# Antibody substitutions against a Mesotoga DeoR family regulator

The target is a DeoR family transcriptional regulator from an unclassified Mesotoga, possibly just one domain of it.

Target sequence: MPGLTPRQQQIVEFVMKNGSITNEQCRELTKVSKATATRDLADLVEKRVLDQKGKSKKTSYYTLVSHNES

Starting antibody Fv: VH: QVQLVQSGGEVKKPGASVKVSCKASGYTFTRHLISWVRQAPGQGLEWMGWIYPYVGLTKYAQKVQGRVSMTIDTHTSTANMELRSLRSDDTAVYYCAKGDLLSERHNLFGSMDVWGQGTTVTVSS VL: DVVMTQSPLSLPVTLGQPASISCRSSQSLVSSDGINLLSWFQQRPGQSPRRLIYKASNRDSGVPDRFSGSGSGTDFTLKISRVEAEDVGVYYCMQNLDLPLTFGGGTKVEIK

Predicted starting complex, target first:
């Protein structure tokens, strides 16, 4: 199982409650710089906890990883 | 078929600990929350917490925070709940329950669609 | 914490007659997607709870159509159109919008 930092746990809980999170919401939620929020979100995608969606980095949002129903 | 099978009932003395197991089958174990709910004799249902098996993330109800540990064994698809420093008012039937698929939008925190059969824990002198 | 208030606490009903159970929450249960995150559970004597209704009005598979859920926001109702002997038990509403997850106090349905 991937290990999550306290900030990343907050992010995952937010996505569970709200369905998605943006970088801006992540900064507001965890009180960090844009660069830190970007790294936190990128790490969660790398660990396959979140999926990145959207057309560009500026319009990106993140959801829980989708999975097969079979 | 989806099924949650719990460990057998236990009688404990105050100050002891109890560990209740919940073996899951018939679904993708890691993608659904497991909640623990208890029910004291003649009383209603009380949520104790949940674990998200995929990441090991837990949330505990404030009333049991500090005395409870919820863990997962993915090899056996088993959730465990340990309650320490037992008191007489911990006497209850303890249930595990599976949430809906977390990746579906609008299924926040799961809604406990499948329940185990319950485990009676009696705490007495 | 979201407080869930059920009424009545006890509901004696004649076989074949309707039953209606109320659940009120201390805050709106509407998600950001407009979904009411409220479930209804049945607990027959000596058994574990069974989910009947989710998202306020959706029946689970295998639940008879005499059970229906309605309401939105803070006020919700579970109805049994014609009570059968097997419907005896305690009924609970639960919200899953916010943590901690909270249940109503229960409504005991009995045949009189």
């Amino acid at each position: 199982m991937p290990g999550l930092t306290p900030r990343q746990q907050q992010i995952v809980e937010f996505v569970m409650k709200n369905g998605s999170i943006t970088n801006e919401q992540c900064r507001e939620l965890t009180k960090v710089s844009k660069a830190t929020a970007t790294r936190d979100l990128a790490d969660l995608v790398e660990k396959r906890v979140l999926d990145q969606k959207g057309k560009s980095k500026k319009t990106s949002y993140y959801t829980l990883v989708s999975h097969n129903e079979s | 078929q989806v099924q949650l099978v719990q460990s057998g009932g236990e009688v404990k003395k105050p100050g002891a600990s109890v560990k209740v197991s919940c073996k899951a089958s018939g679904y993708t174990f890691t993608r659904h929350l497991i909640s623990w709910v208890r029910q004291a004799p003649g009383q209603g249902l009380e949520w104790m917490g949940w674990i998200y098996p995929y990441v090991g993330l837990t949330k505990y109800a404030q009333k049991v925070q500090g005395r409870v540990s919820m863990t997962i064994d993915t090899h056996t698809s088993t959730a465990n709940m340990e309650l320490r420093s037992l008191r007489s008012d911990d006497t209850a039937v303890y249930y595990c329950a599976k949430g809906d698929l977390l990746s579906e939008r609008h299924n926040l925190f799961g809604s406990m669609d499948v329940w185990g059969q319950g485990t009676t824990v009696t705490v007495s002198s | 914490d979201v407080v869930m208030t059920q009424s009545p606490l006890s509901l004696p009903v004649t076989l074949g007659q309707p039953a209606s159970i109320s659940c009120r929450s201390s805050q709106s249960l509407v998600s950001s997607d407009g979904i009411n995150l409220l479930s209804w559970f049945q607990q027959r004597p000596g058994q574990s709870p069974r989910r009947l209704i989710y998202k306020a009005s959706n029946r689970d598979s295998g639940v008879p159509d005499r059970f229906s859920g309605s309401g939105s926001g803070t006020d919700f109702t579970l109805k049994i159109s014609r009570v059968e002997a097997e419907d005896v038990g305690v009924y609970y509403c639960m919200q899953n919008l916010d943590l901690p997850l909270t249940f109503g106090g229960g409504t005991k349905v009995e045949i009189k």

The site combines a helical face, running from Gln9 to Lys17, with Leu4, Arg48, Val49 and the stretch from Leu64 to Glu69. Antibody residues carry H: or L: for the heavy or light chain and are numbered sequentially along each; unprefixed residues belong to the target. All structures and binding effects here come from computation, not measurement.

## H:S103T and L:S31N

H:Ser103 in CDR-H3 grazes Val65, Ser66 and His67, while L:Ser31 in CDR-L1 has no lasting target contact. Once both substitutions are introduced, the predicted interaction persists essentially unaltered. Neither new side chain settles against the target, which may explain the indifference. The starting Fv remains the working design.

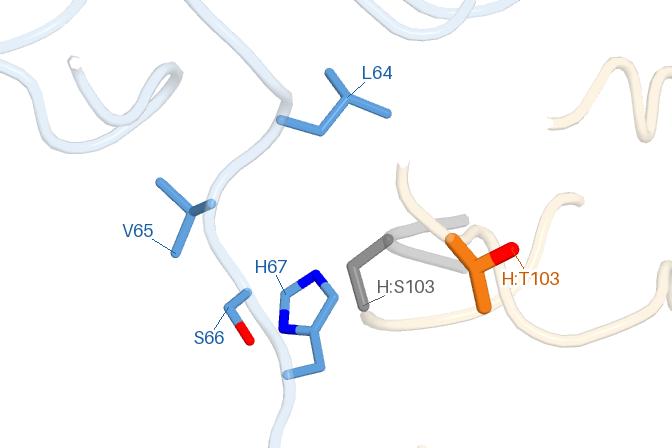
H:S103T near Leu64 through His67, with the old side chain gray, the new one orange and target residues blue. Only one of the repeated predictions is pictured each time, with dashes for its possible hydrogen bonds; the text follows the consensus of the predictions, so the two can differ.

## H:R31S and L:S31N

H:Arg31 in CDR-H1 rests against His67, and L:Ser31 makes no stable contact. In terms of predicted binding, this pair makes the mutant superior to the working design. H:Ser31 still meets His67 and L:Asn31 stays free, so the contacts do not explain the gain. Both substitutions are carried forward.

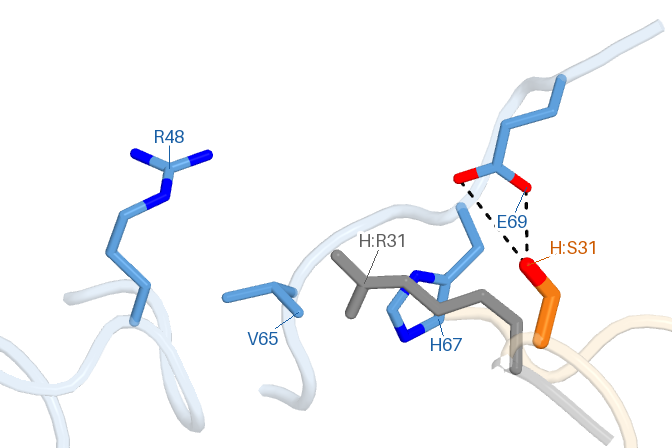
H:R31S with Arg48, Val65, His67 and Glu69.

## H:Y52F and H:F109D

H:Tyr52 in CDR-H2 now hydrogen-bonds to His67, and H:Phe109 in CDR-H3 lies against Met16 and Lys17. Compared with the working design, the mutant produces far looser predicted binding. No reliable pose emerges. Losing the hydroxyl, placing a charge beside nonpolar Met16, or both could be responsible.

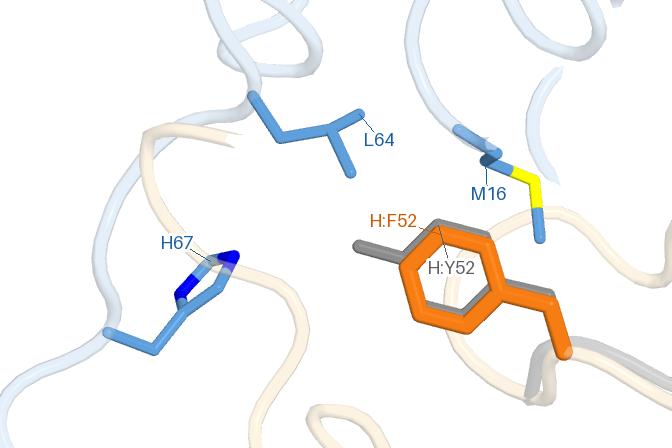
H:Y52F with Met16, Leu64 and His67.

## H:T28I and H:Y52L

H:Thr28 in CDR-H1 has no consistent target partner, whereas H:Tyr52 bonds to His67. Once these substitutions are introduced, the predicted interaction weakens sharply, and the binder cannot be placed with confidence. Removing the engaged tyrosine is the likelier cause, though the pair does not separate the effects.

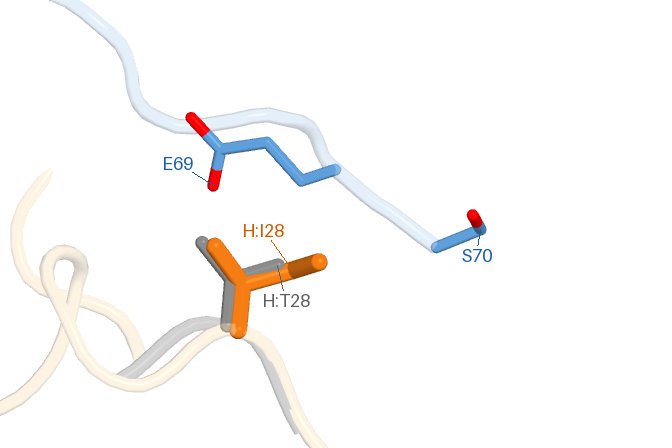
H:T28I near Glu69 and Ser70, with the mutant laid onto the earlier design's pose.

## H:L101R

H:Leu101 in CDR-H3 leans on His67. For predicted binding, arginine leaves the mutant on par with the working design, which is retained. H:Arg101 only brushes His67, suggesting that the leucine contact contributes little.

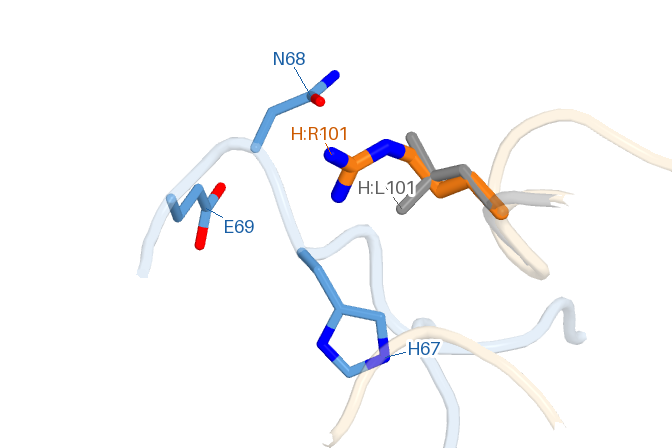
H:L101R with His67, Asn68 and Glu69.

## H:L108G

H:Leu108 in CDR-H3 touches Met16 and forms a backbone-to-backbone hydrogen bond with it. Compared with the working design, glycine produces tighter predicted binding. H:Gly108 merely skims Met16 and Lys17, but H:Tyr52 gains contact with Val12. Removing the bulky leucine may let neighboring residues seat better on the helix. This mutant becomes the working design.

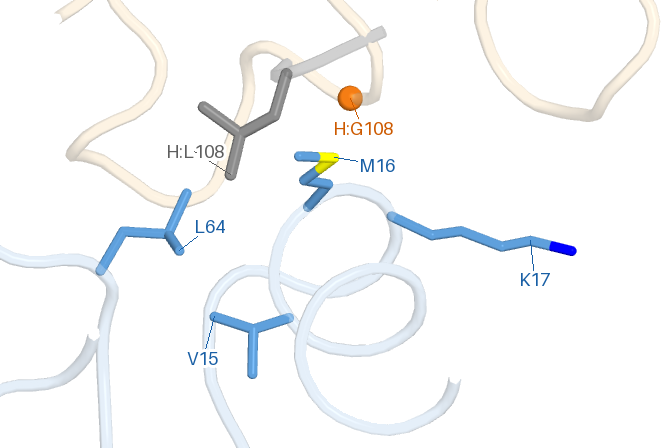
H:L108G with Val15, Met16, Lys17 and Leu64.

## H:F109L

H:Phe109 covers Met16 and Lys17. Once leucine replaces it, the modelled interaction weakens greatly. H:Leu109 reaches the same residues, so the contacts alone do not explain the loss. A broad, flat ring may cover the methionine and the lysine's aliphatic stem better than a branched chain can.

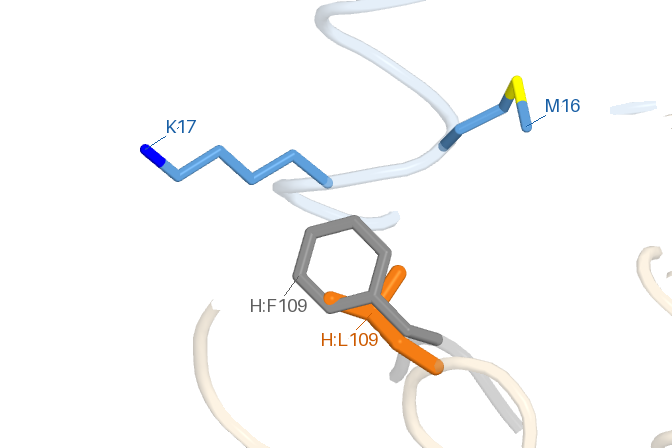
H:F109L with Met16 and Lys17, the old binder laid onto the new pose.

## H:V55Y and H:S103T

H:Val55 in CDR-H2 sits against Leu4 and Val49, and H:Ser103 now meets Ser66. In predicted binding, the mutant is far inferior to the working design. H:Tyr55 trades Leu4 for Pro2 and hydrogen-bonds to the Val49 backbone, while H:Thr103 adds Leu64. However, H:Tyr52 loses Val12, and H:Tyr54 loses both Val49 and its bond to the Arg48 backbone. Since H:S103T was tolerated earlier, the large tyrosine probably displaces CDR-H2.

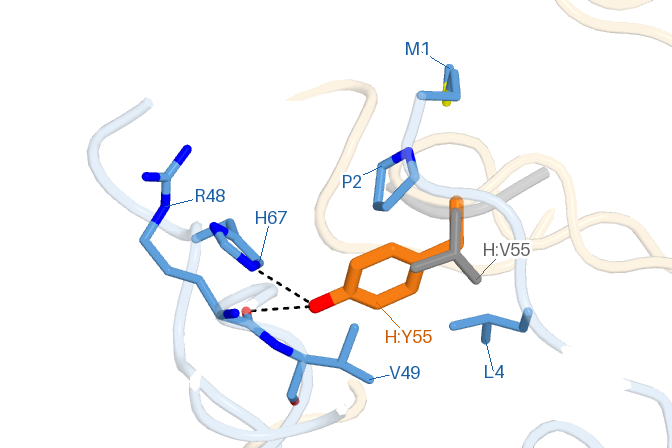
H:V55Y with Met1, Pro2, Leu4, Arg48, Val49 and His67.

## H:Y54F and H:L57M

In CDR-H2, H:Tyr54 contacts Arg48, Val49 and His67 and hydrogen-bonds to the Arg48 backbone; H:Leu57 touches Gln9 and Val12. Compared with the working design, the pair produces tighter computed binding. H:Phe54 gives up the hydrogen bond but keeps its neighbors and adds Met1, while H:Met57 extends to Glu13. H:Val55 loses Val49 and H:Lys59 no longer rests on Glu13. Broader nonpolar coverage may outweigh these losses, though neither substitution can be credited alone. Both enter the working design.

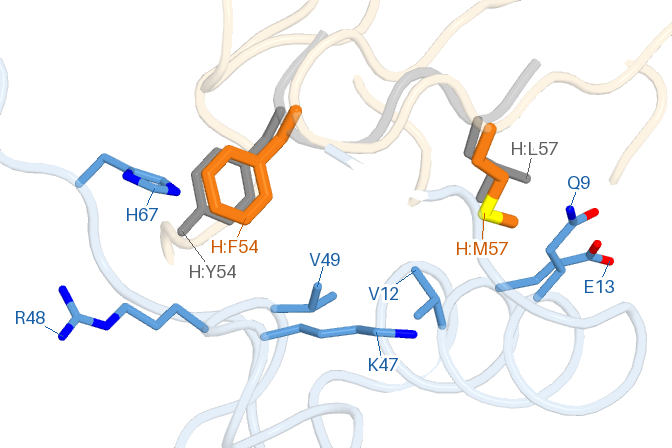
H:Y54F and H:L57M with Gln9, Val12, Glu13, Lys47, Arg48, Val49 and His67.

## H:Y52L

H:Tyr52 now lies across Val12 and Met16. Once leucine is introduced by itself, the predicted interaction weakens. H:Leu52 keeps Met16 but misses Val12, and other contacts shift, with H:Leu102 leaving Met16 and L:Leu99 leaving Glu13. Leucine is probably too short to span this patch.

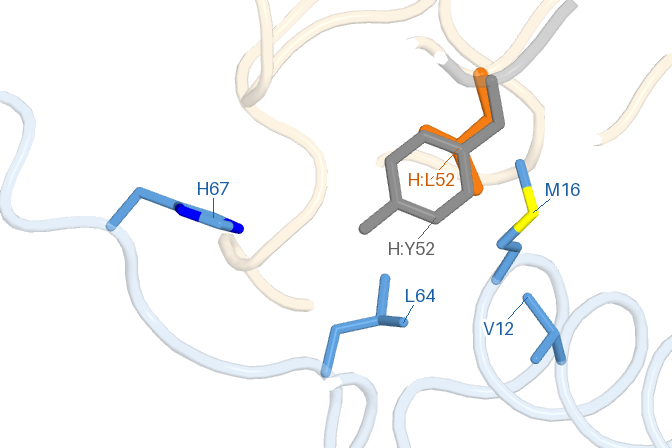
H:Y52L with Val12, Met16, Leu64 and His67.

## H:M57L and H:F109G

H:Met57 runs along Gln9, Val12 and Glu13, and H:Phe109 covers Glu13, Met16 and Lys17. For predicted binding, these substitutions make the mutant far inferior to the working design. H:Leu57 retains the methionine's partners and adds Met16, while H:Gly109 forms backbone hydrogen bonds with Met16 and Lys17. Leucine served at H:57 in earlier designs, so the missing ring is the stronger suspect.

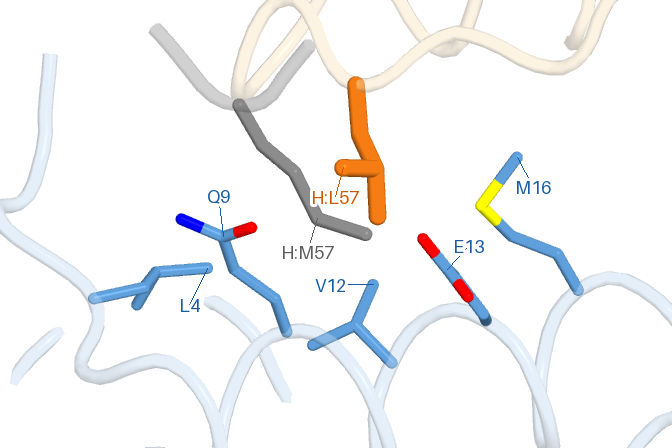
H:M57L with Leu4, Gln9, Val12, Glu13 and Met16.

## H:G108P

H:Gly108 has only a glancing contact with Met16. Compared with the working design, proline produces roughly equivalent predicted binding. H:Pro108 rests on Lys17, while H:Phe109 loses Glu13. With flexible glycine and rigid proline faring alike, compactness seems to matter more here than mobility. Glycine stays.

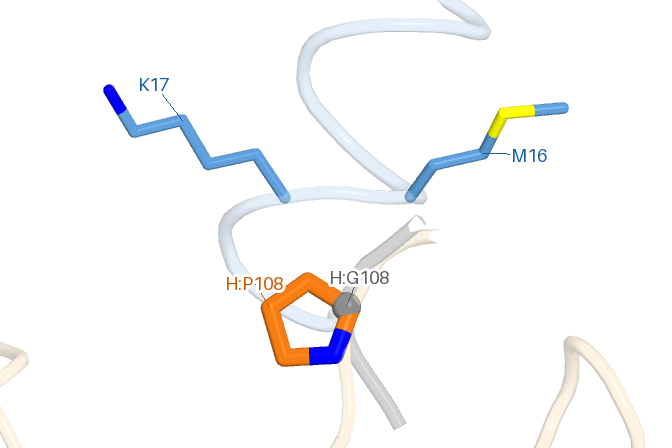
H:G108P with Met16 and Lys17.

## H:M57A

H:Met57 spans Gln9, Val12 and Glu13. Once it is shortened to alanine, the expected interaction weakens severely. H:Ala57 holds no lasting contact, and H:Leu102 and L:Leu99 also lose their partners. A methyl group apparently cannot reach the helix as leucine and methionine do.

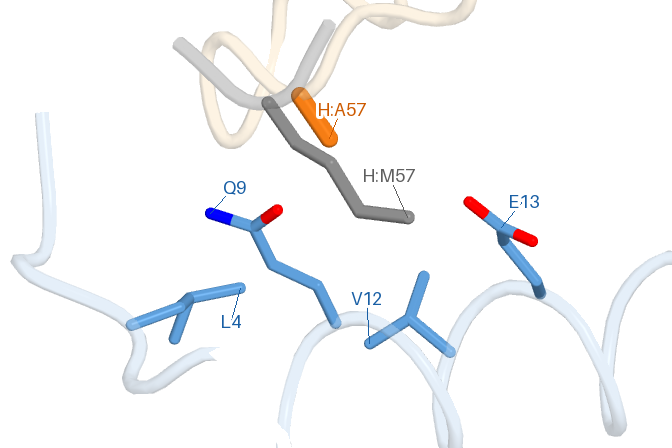
H:M57A with Leu4, Gln9, Val12 and Glu13.

## H:Y52V and H:M57N

H:Tyr52 and H:Met57 share Val12, with the former also touching Met16 and the latter Gln9 and Glu13. In modelled binding, the mutant is far inferior to the working design, and its placement is uncertain. Both side chains shrink and one turns polar, plausibly leaving the helix's nonpolar patch poorly covered.

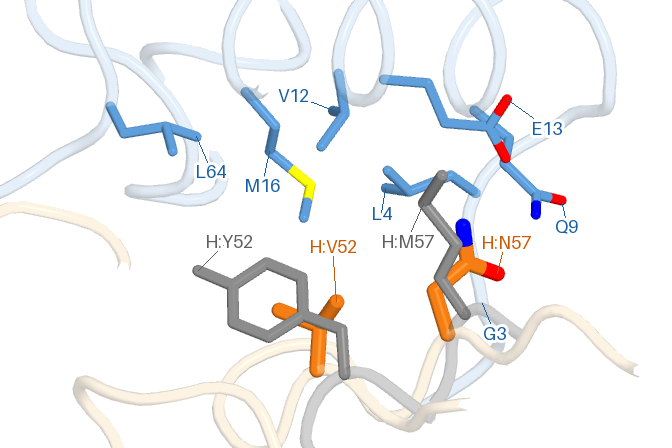
H:M57N and H:Y52V with Gly3, Leu4, Gln9, Val12, Glu13, Met16 and Leu64.

## H:F109S and L:D98N

H:Phe109 lies over Glu13, Met16 and Lys17, while L:Asp98 in CDR-L3 forms a salt bridge with Lys17. Compared with the working design, the pair produces much looser predicted binding. H:Ser109 scarcely reaches Met16, and L:Asn98 keeps only a neutral hydrogen bond to Lys17. Ring loss fits the earlier H:109 mutants, but the separate cost of removing the charge is unknown.

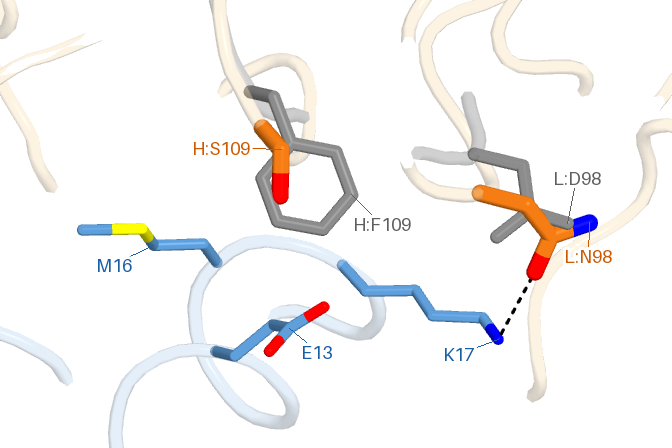
H:F109S and L:D98N with Glu13, Met16 and Lys17.

## The resulting design

The best design carries H:R31S, H:Y54F, H:L57M, H:L108G and L:S31N. It is predicted to bind far better than the starting Fv, with moderate confidence in the modelled interface.

Final sequence: VH: QVQLVQSGGEVKKPGASVKVSCKASGYTFTSHLISWVRQAPGQGLEWMGWIYPFVGMTKYAQKVQGRVSMTIDTHTSTANMELRSLRSDDTAVYYCAKGDLLSERHNGFGSMDVWGQGTTVTVSS VL: DVVMTQSPLSLPVTLGQPASISCRSSQSLVNSDGINLLSWFQQRPGQSPRRLIYKASNRDSGVPDRFSGSGSGTDFTLKISRVEAEDVGVYYCMQNLDLPLTFGGGTKVEIK

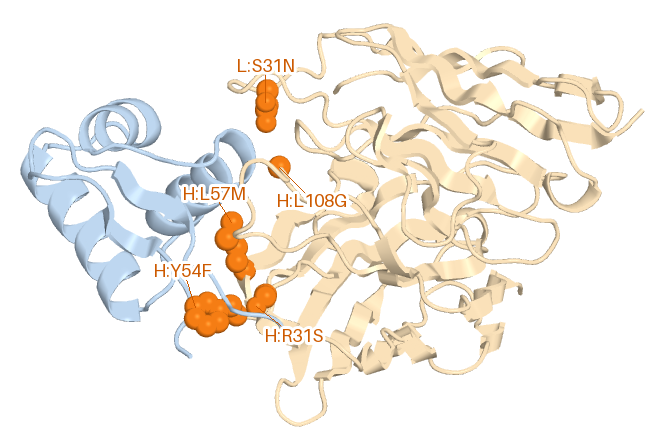
The whole final complex, with the target pale blue, the binder pale orange and side chains that differ from the start as orange spheres.

## What this target wants

The predictions favor broad, mostly nonpolar coverage of the helix bearing Val12 and Met16. The clearest preferences are phenylalanine at H:109 over Glu13, Met16 and Lys17, tyrosine at H:52 across Val12 and Met16, and a long hydrophobic side chain such as methionine at H:57. H:Trp50 and H:Leu102 also meet Met16, though neither was varied. Beside the H:109 ring, compact glycine or proline suits H:108.

Around this core, the favored design places an aromatic ring at H:54 against Arg48, Val49 and His67, a small valine at H:55 against Leu4, and an acidic L:Asp98 opposite Lys17. These assignments rest on paired substitutions and are less certain. H:101 and H:103 appear more forgiving.

The predictions argue against replacing the rings at H:52 and H:109 with smaller side chains, truncating H:57, and probably adding bulk at H:55. New hydrogen bonds do not rescue predicted binding in the mutants that disturb this packing.